Client: The target is a DUF4864 domain-containing protein from Maritimibacter sp.

Target sequence: MKQIFLAAILAAGVAFGPAQPLAADPPSDGIQATISSQIDAFRAGDMAGAFDFASQGIRQIFGNSETFGGMVERGYAMVIDPVELRYGDLRSEAAGPVQRVLVRDAGGVWHALDYLMVEEDGAWRIGGVEIVTAPPVGA

Starting binder: DDEDEDESDSAYPFWYGDRSLRRQIQNILNFLIPFMKDDDPSDEDREFIMQIMKQLIKQLRKLEKQEEEREEEGEDQ

A model of the two together, with the target as the first chain:
Amino acid sequence: MKQIFLAAILAAGVAFGPAQPLAADPPSDGIQATISSQIDAFRAGDMAGAFDFASQGIRQIFGNSETFGGMVERGYAMVIDPVELRYGDLRSEAAGPVQRVLVRDAGGVWHALDYLMVEEDGAWRIGGVEIVTAPPVGA
Amino acid sequence: DDEDEDESDSAYPFWYGDRSLRRQIQNILNFLIPFMKDDDPSDEDREFIMQIMKQLIKQLRKLEKQEEEREEEGEDQ
Repeated sequence: MKQIFLAAILAAGVAFGPAQPLAADPPSDGIQATISSQIDAFRAGDMAGAFDFASQGIRQIFGNSETFGGMVERGYAMVIDPVELRYGDLRSEAAGPVQRVLVRDAGGVWHALDYLMVEEDGAWRIGGVEIVTAPPVGA
Repeated sequence: DDEDEDESDSAYPFWYGDRSLRRQIQNILNFLIPFMKDDDPSDEDREFIMQIMKQLIKQLRKLEKQEEEREEEGEDQ
């Protein structure tokens, strides 16, 4: 559990080519804007709008925004009205890009989430959210 | 010719049930597991979980059937 997020990002001028400290992968702006927009819809109580950001596969599985909202309320309540939102690493996996998202709830607790992203019709959609927890040790 | 223009040369034929949709299904199943271990769920939670499970199984069977049909067509040449 040594997840020391070294925010020790120094603008060190390395010898070879000044790397942009913001190492945003090529699709990160669109991906992050999509995630922020869904959370804004949750904050507004607009479950139908939040559902529209889900991928076609997710929409087919849940069928409607009420069933989708029921899942969010039961297992992902931290995304409904977080007091703070940060983006972590963006990585490519065989199933698609995965964006780490950190949200802080009203009690001040941070949660780490992995958002599986799907590109549909030239836009990014959310194909799933996985809560990042340490595996249970010795369970 | 153009079923979905936004994916003109897409890396993967999405319709064959590729890794993205299977991962989406697996994530939802993993979310449901703690509710299925609950010894005394309310009737509302039980019905909610069973409704979602039915849809997940239906989508998975559809993907598997599509894969079988494509393999049979390619082999029954």

Consultant: All structures and binding effects here are computed, and none has been tested experimentally.

Client: Gln55, in the binder's third helix, rests against target Ile61. Would Gln55→Arg help or hurt the predicted interaction?

Consultant: Hurt. No reliable bound arrangement emerges, so there are no new contacts to explain why. The starting design remains the parent, the one we build on.

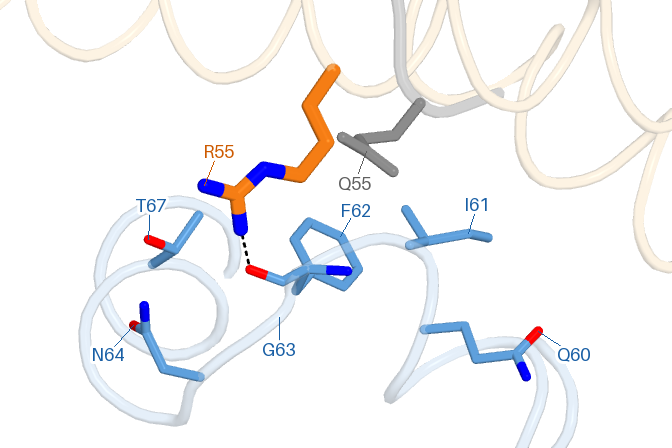
Gln55→Arg near target Ile61 and Phe62, with the old side chain gray, the new one orange and target residues blue. These views use one predicted model apiece and draw its polar contacts as dashes; a bond that most other predictions lack is treated as absent in the text.

Client: Binder Phe31, in the second helix, lies against target Met71, Gly75 and Tyr76. Is Phe31→His expected to increase affinity?

Consultant: No; little change is expected, and the parent stays. Histidine hydrogen-bonds to the target's Gly75 backbone and contacts Tyr76 and Ile131. But the binder shifts and its Gln24 loses a hydrogen bond to target Ser55, so gains and losses may cancel.

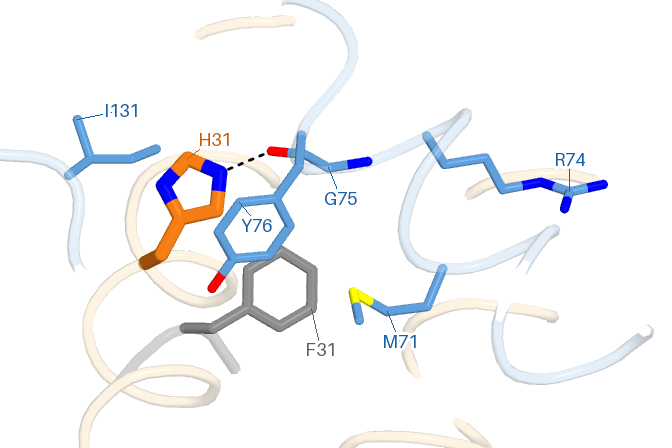
Phe31→His beside target Met71, Gly75, Tyr76 and Ile131.

Client: Asn27, on the same binder helix, only grazes target Glu130. In which direction does Asn27→Met push predicted binding?

Consultant: Upward, and this candidate becomes the parent. Methionine lies across target Leu116, Gly128, Val129 and Glu130. Its longer, flexible, nonpolar side chain probably covers strand surface that asparagine leaves unfilled.

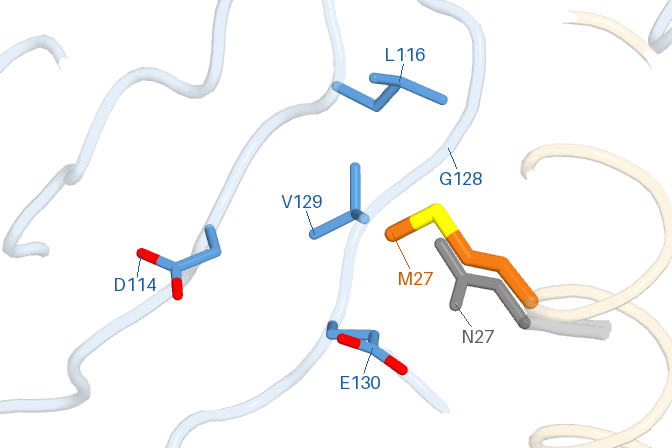
Asn27→Met against target Leu116, Gly128, Val129 and Glu130.

Client: Asp40 sits in a binder loop with no lasting target contact. Asp40→Gly: keep or toss?

Consultant: Toss; modelled binding worsens. The glycine backbone hydrogen-bonds to target Arg74, but the binder moves, and its third helix loses contacts with target Gly70 and Ile61. A looser loop may let that helix drift in this parent.

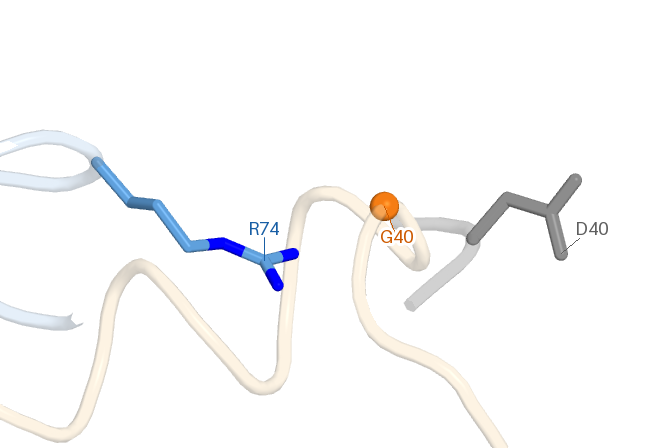
Asp40→Gly near target Arg74, with the old binder overlaid on the new pose.

Client: Ser20, in the binder's second helix, brushes target Ala95, Leu116 and Val118. Would Ser20→Lys help or hurt?

Consultant: Hurt badly, by prediction, so we drop it. The binder finds no convincing placement. One possibility is that this nonpolar patch accommodates lysine's charge poorly.

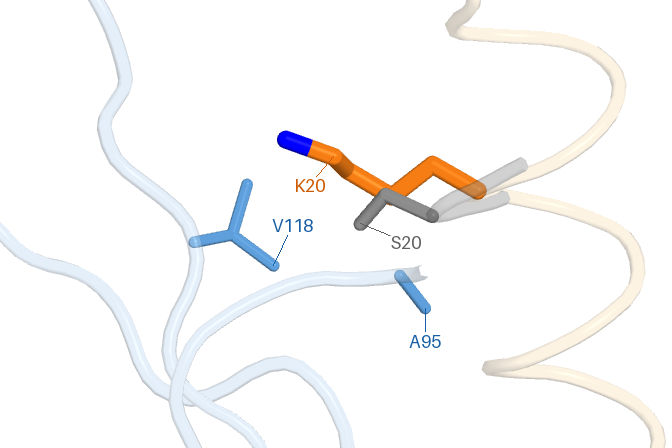
Ser20→Lys near target Ala95 and Val118.

Client: Binder Ile52, in the third helix, presses on target Phe62. Is Ile52→Ser expected to raise affinity?

Consultant: No; a decrease is expected, and isoleucine stays. Serine hardly reaches Phe62, and binder Phe48 loses contact with target Gly70. A small polar group likely cannot replace the hydrophobic bulk against that ring.

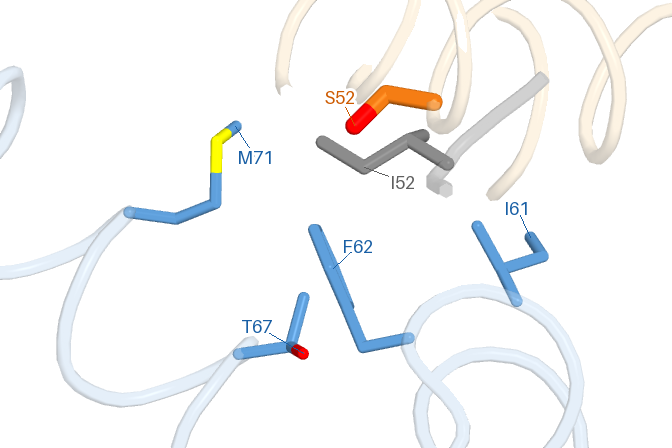
Ile52→Ser beside target Ile61, Phe62, Thr67 and Met71.

Client: Asp45, also in the binder's third helix, forms a salt bridge with target Arg74. Which way does Asp45→Glu move binding?

Consultant: Downward in the prediction, so we retain aspartate. The salt bridge survives, but the binder shifts, separating its Phe48 from target Gly70 and its Gln59 from target Ile61. Glutamate's extra methylene may preserve the charge pairing at the expense of nearby packing.

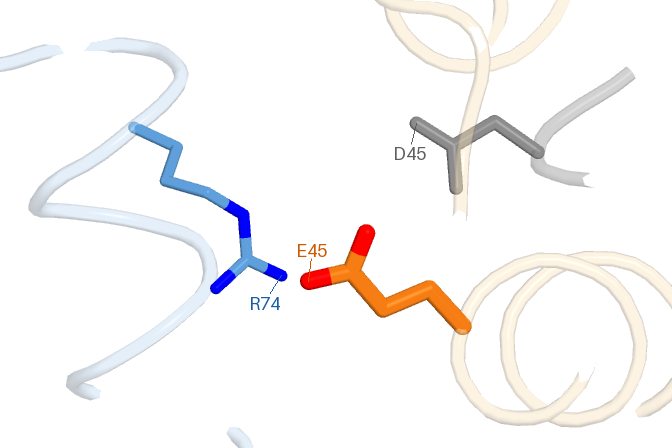
Asp45→Glu at target Arg74, with the old binder overlaid on the new pose.

Client: Further along that helix, binder Gln59 touches target Gln60 and Ile61. Gln59→Met: keep or toss?

Consultant: Either; predicted binding is about the same, so the parent stands. Methionine contacts Gln60 but gives up Ile61. Extra hydrophobicity seems to buy nothing here.

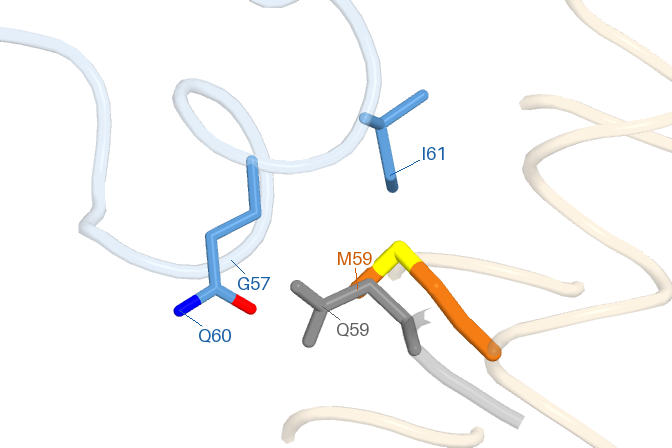
Gln59→Met near target Gln60 and Ile61.

Client: Binder Pro41 is a loop residue without steady target contact. Would Pro41→Ala help or hurt?

Consultant: It is predicted to hurt, so proline stays. Alanine makes no steady contact either, yet the binder repositions, gaining contacts with target Met71 and losing others with Gly70 and Ile61. Proline's rigidity may help position the third helix.

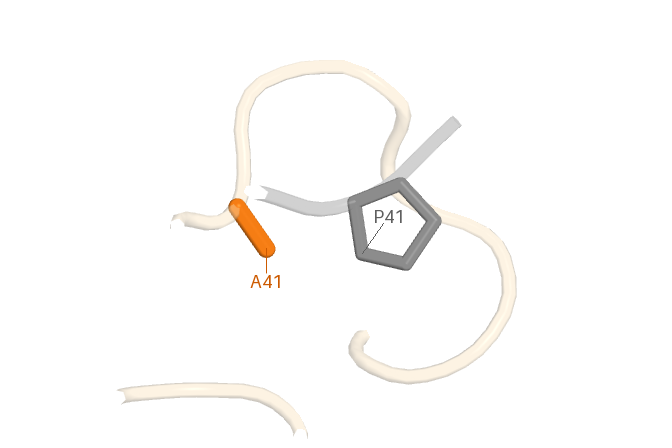
Pro41→Ala, with the old binder overlaid on the new pose and no target residue close enough to draw.

Client: Back to binder Ser20 and its light contact with target Ala95, Leu116 and Val118. Is Ser20→Phe expected to increase affinity?

Consultant: No; no real change is expected, and we keep serine. The ring settles on target Leu116, Val118 and Gly127, while binder Leu56 loses target Ile61, perhaps offsetting the gain. Since phenylalanine fits, size alone is unlikely to explain the lysine result.

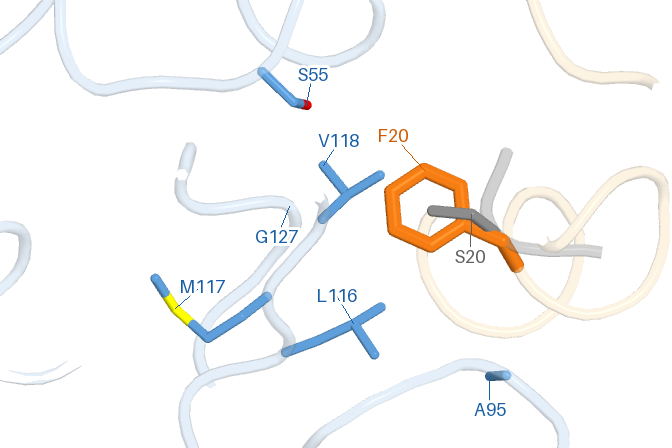
Ser20→Phe against target Leu116, Val118 and Gly127.

Client: The parent's Phe31 still sits against target Met71, Gly75 and Tyr76. In which direction does Phe31→Glu push binding?

Consultant: Sharply downward in the model, so it is discarded. No dependable complex is predicted. Glutamate removes the ring and would bring negative charge to a largely nonpolar site near target Glu130, and either could be costly.

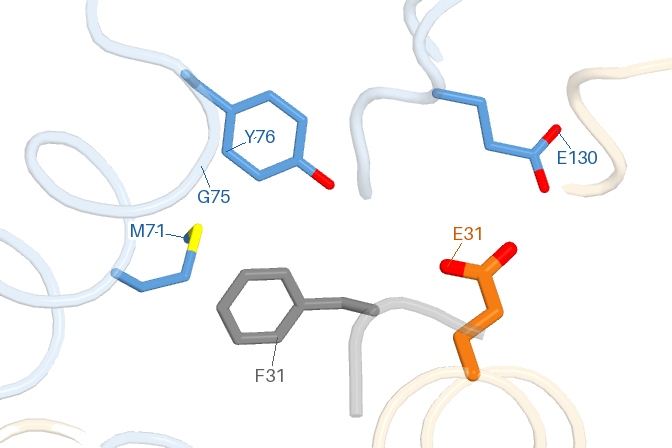
Phe31→Glu near target Met71, Gly75, Tyr76 and Glu130, with the variant overlaid on the earlier design's pose.

Client: Leu21, in the binder's second helix, just skims target Gly57. Leu21→Ile: keep or toss?

Consultant: Either; computed binding hardly moves, and leucine stays. Isoleucine skims Gly57 too, though binder Met27 loses contact with target Glu130. So marginal a contact probably makes the branching unimportant.

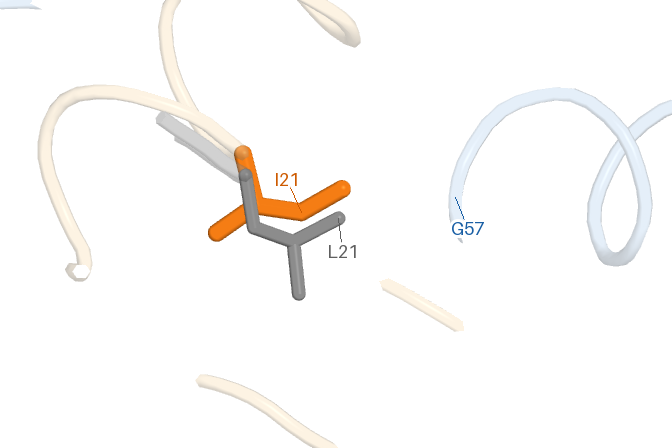
Leu21→Ile near target Gly57.

Client: With Met27 in the parent, would Phe31→His help or hurt, replacing the ring against target Met71, Gly75 and Tyr76?

Consultant: Help, the prediction says, and this is the new parent. Histidine hydrogen-bonds to the backbones of target Gly75 and Ile131 and contacts Tyr76, Glu130 and Ile131. The binder shifts, and its Ser20 gains a hydrogen bond to the target's Ala95 backbone. Only Met27 distinguishes this from the earlier histidine candidate; one helical turn away, it may seat the helix so that the polar ring can bridge both backbone sites.

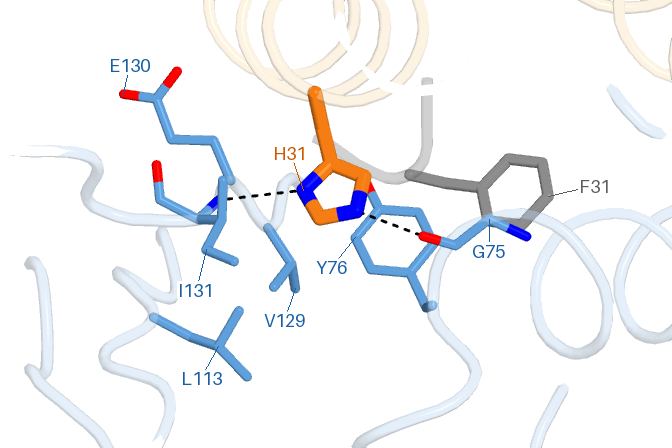
Phe31→His among target Gly75, Tyr76, Glu130 and Ile131, with the old binder overlaid on the new pose.

Client: Binder Gln24, in the second helix, hydrogen-bonds to target Ser55 and contacts Ile58, Leu116 and Gly127. Is Gln24→Ile expected to strengthen binding?

Consultant: No; a large decrease is expected, so glutamine stays. Isoleucine touches target Ile61 and Gly127 but cannot make the Ser55 hydrogen bond. The binder moves, and its Arg23 loses a salt bridge to target Glu93. Glutamine's reach and polar tip probably help hold this end of the helix in place.

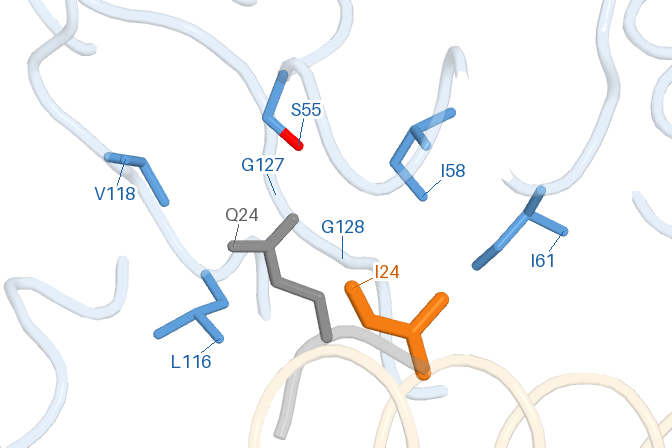
Gln24→Ile near target Ser55, Ile58, Ile61 and Gly127.

Client: Pro34, later in that binder helix, has no persistent target contact. Where does Pro34→Arg send predicted binding?

Consultant: Upward, and it joins the parent. Arginine lies along target Ile131 and Thr133, and binder Ile28 gains contact with target Gly128. No salt bridge appears for it, so the likely benefit is the long side chain's packing, perhaps along with removing a proline from a helix.

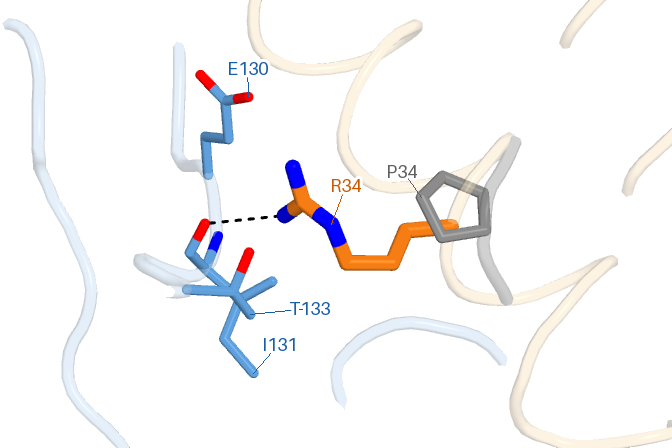
Pro34→Arg beside target Glu130, Ile131 and Thr133.

Client: Binder Leu32, also in the second helix, rests on target Met71. Leu32→Ala: keep or toss?

Consultant: Toss; predicted binding is much weaker. Alanine scarcely reaches Met71. Although some contacts form elsewhere, binder Gln24 loses target Leu116 and Val118, and binder Met27 loses target Asp114. Leucine's bulk probably both covers Met71 and supports the helix's fit.

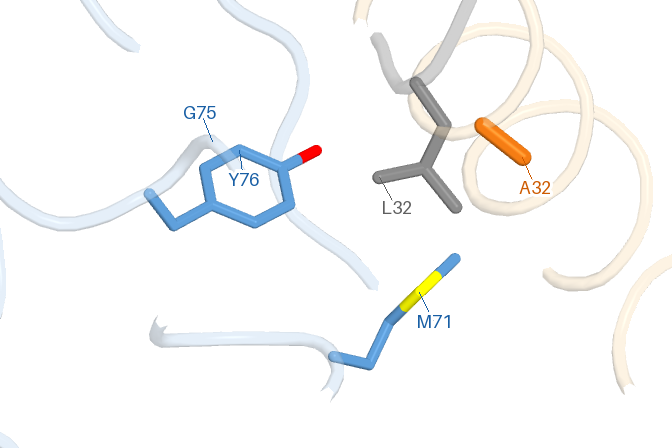
Leu32→Ala near target Met71, Gly75 and Tyr76.

Client: The binder's loop residue Asp40 still has no steady target contact. Would Asp40→Gly help or hurt this parent?

Consultant: Neither, really, by prediction, so aspartate remains. Glycine makes no lasting contact either. The earlier penalty is gone, perhaps because His31 and Arg34 now steady the binder enough to tolerate a flexible loop.

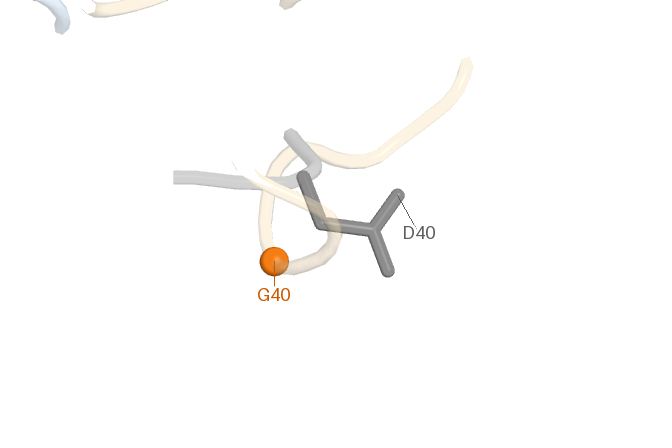
Asp40→Gly, with no target residue close enough to draw.

Client: Binder Gln55 now only brushes target Ile61. Is Gln55→Arg expected to increase affinity here?

Consultant: No; affinity is expected to stay about level, and the parent is unchanged. Arginine hydrogen-bonds to the backbones of target Ile61 and Phe62, possibly gaining no more than it costs to displace water and immobilize the side chain. Unlike the starting design, this parent tolerates the mutation.

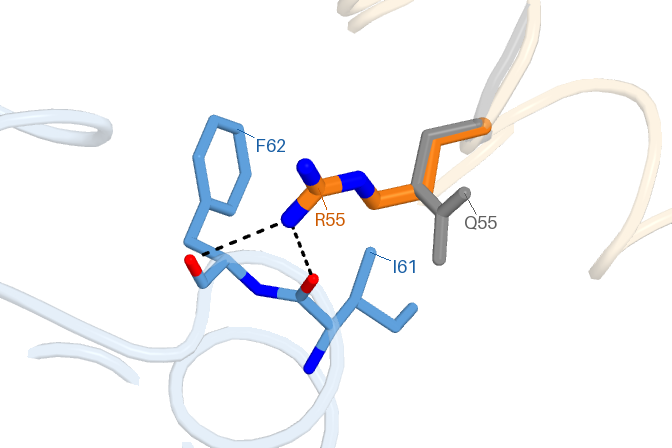
Gln55→Arg beside target Ile61 and Phe62.

Client: In this parent, binder Asp45 both leans on target Arg74 and forms a salt bridge with it. In which direction does Asp45→Glu push binding?

Consultant: Steeply downward, as modelled, so aspartate stays. Glutamate keeps the bridge but loses the packing, and the binder shifts, breaking second-helix contacts with target Leu116, Ile61 and Asp114. Again, side-chain length seems to matter even when the charge is conserved.

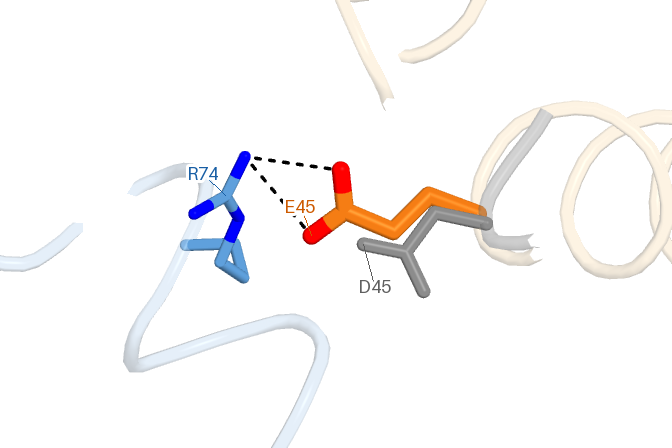
Asp45→Glu at target Arg74, with the old binder overlaid on the new pose.

Client: Which design comes out best overall?

Consultant: The one carrying Asn27→Met/Phe31→His/Pro34→Arg, which is predicted to bind far better than the start, with a confidently modelled interface.

Final binder: DDEDEDESDSAYPFWYGDRSLRRQIQMILNHLIRFMKDDDPSDEDREFIMQIMKQLIKQLRKLEKQEEEREEEGEDQ

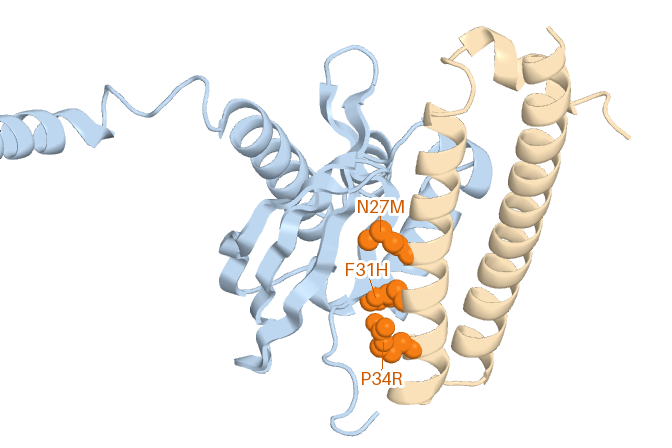
The final complex, with the target pale blue, the binder pale orange and side chains that differ from the start as orange spheres.

Client: What does this target want from a binder?

Consultant: The predictions favor a second helix fitted closely to the target's strands. That means a long nonpolar side chain at binder position 27 over target Leu116 and Gly128, histidine at 31, paired with Met27, to bond to the target's Gly75 and Ile131 backbones, and arginine at 34 along target Ile131 and Thr133. Binder Gln24 supplies a hydrogen bond to target Ser55, and binder Arg23 pairs with target Glu93.

They also favor hydrophobic bulk at binder positions 32 and 52 against target Met71 and Phe62, the short acid Asp45 at target Arg74, and Pro41 in the binder's loop. They argue against shrinking those hydrophobic residues, lengthening Asp45, or placing lysine at binder position 20, isoleucine at 24 or glutamate at 31. The mutations tried at binder positions 21, 40, 55 and 59 bring no predicted gain, even when they add hydrogen bonds.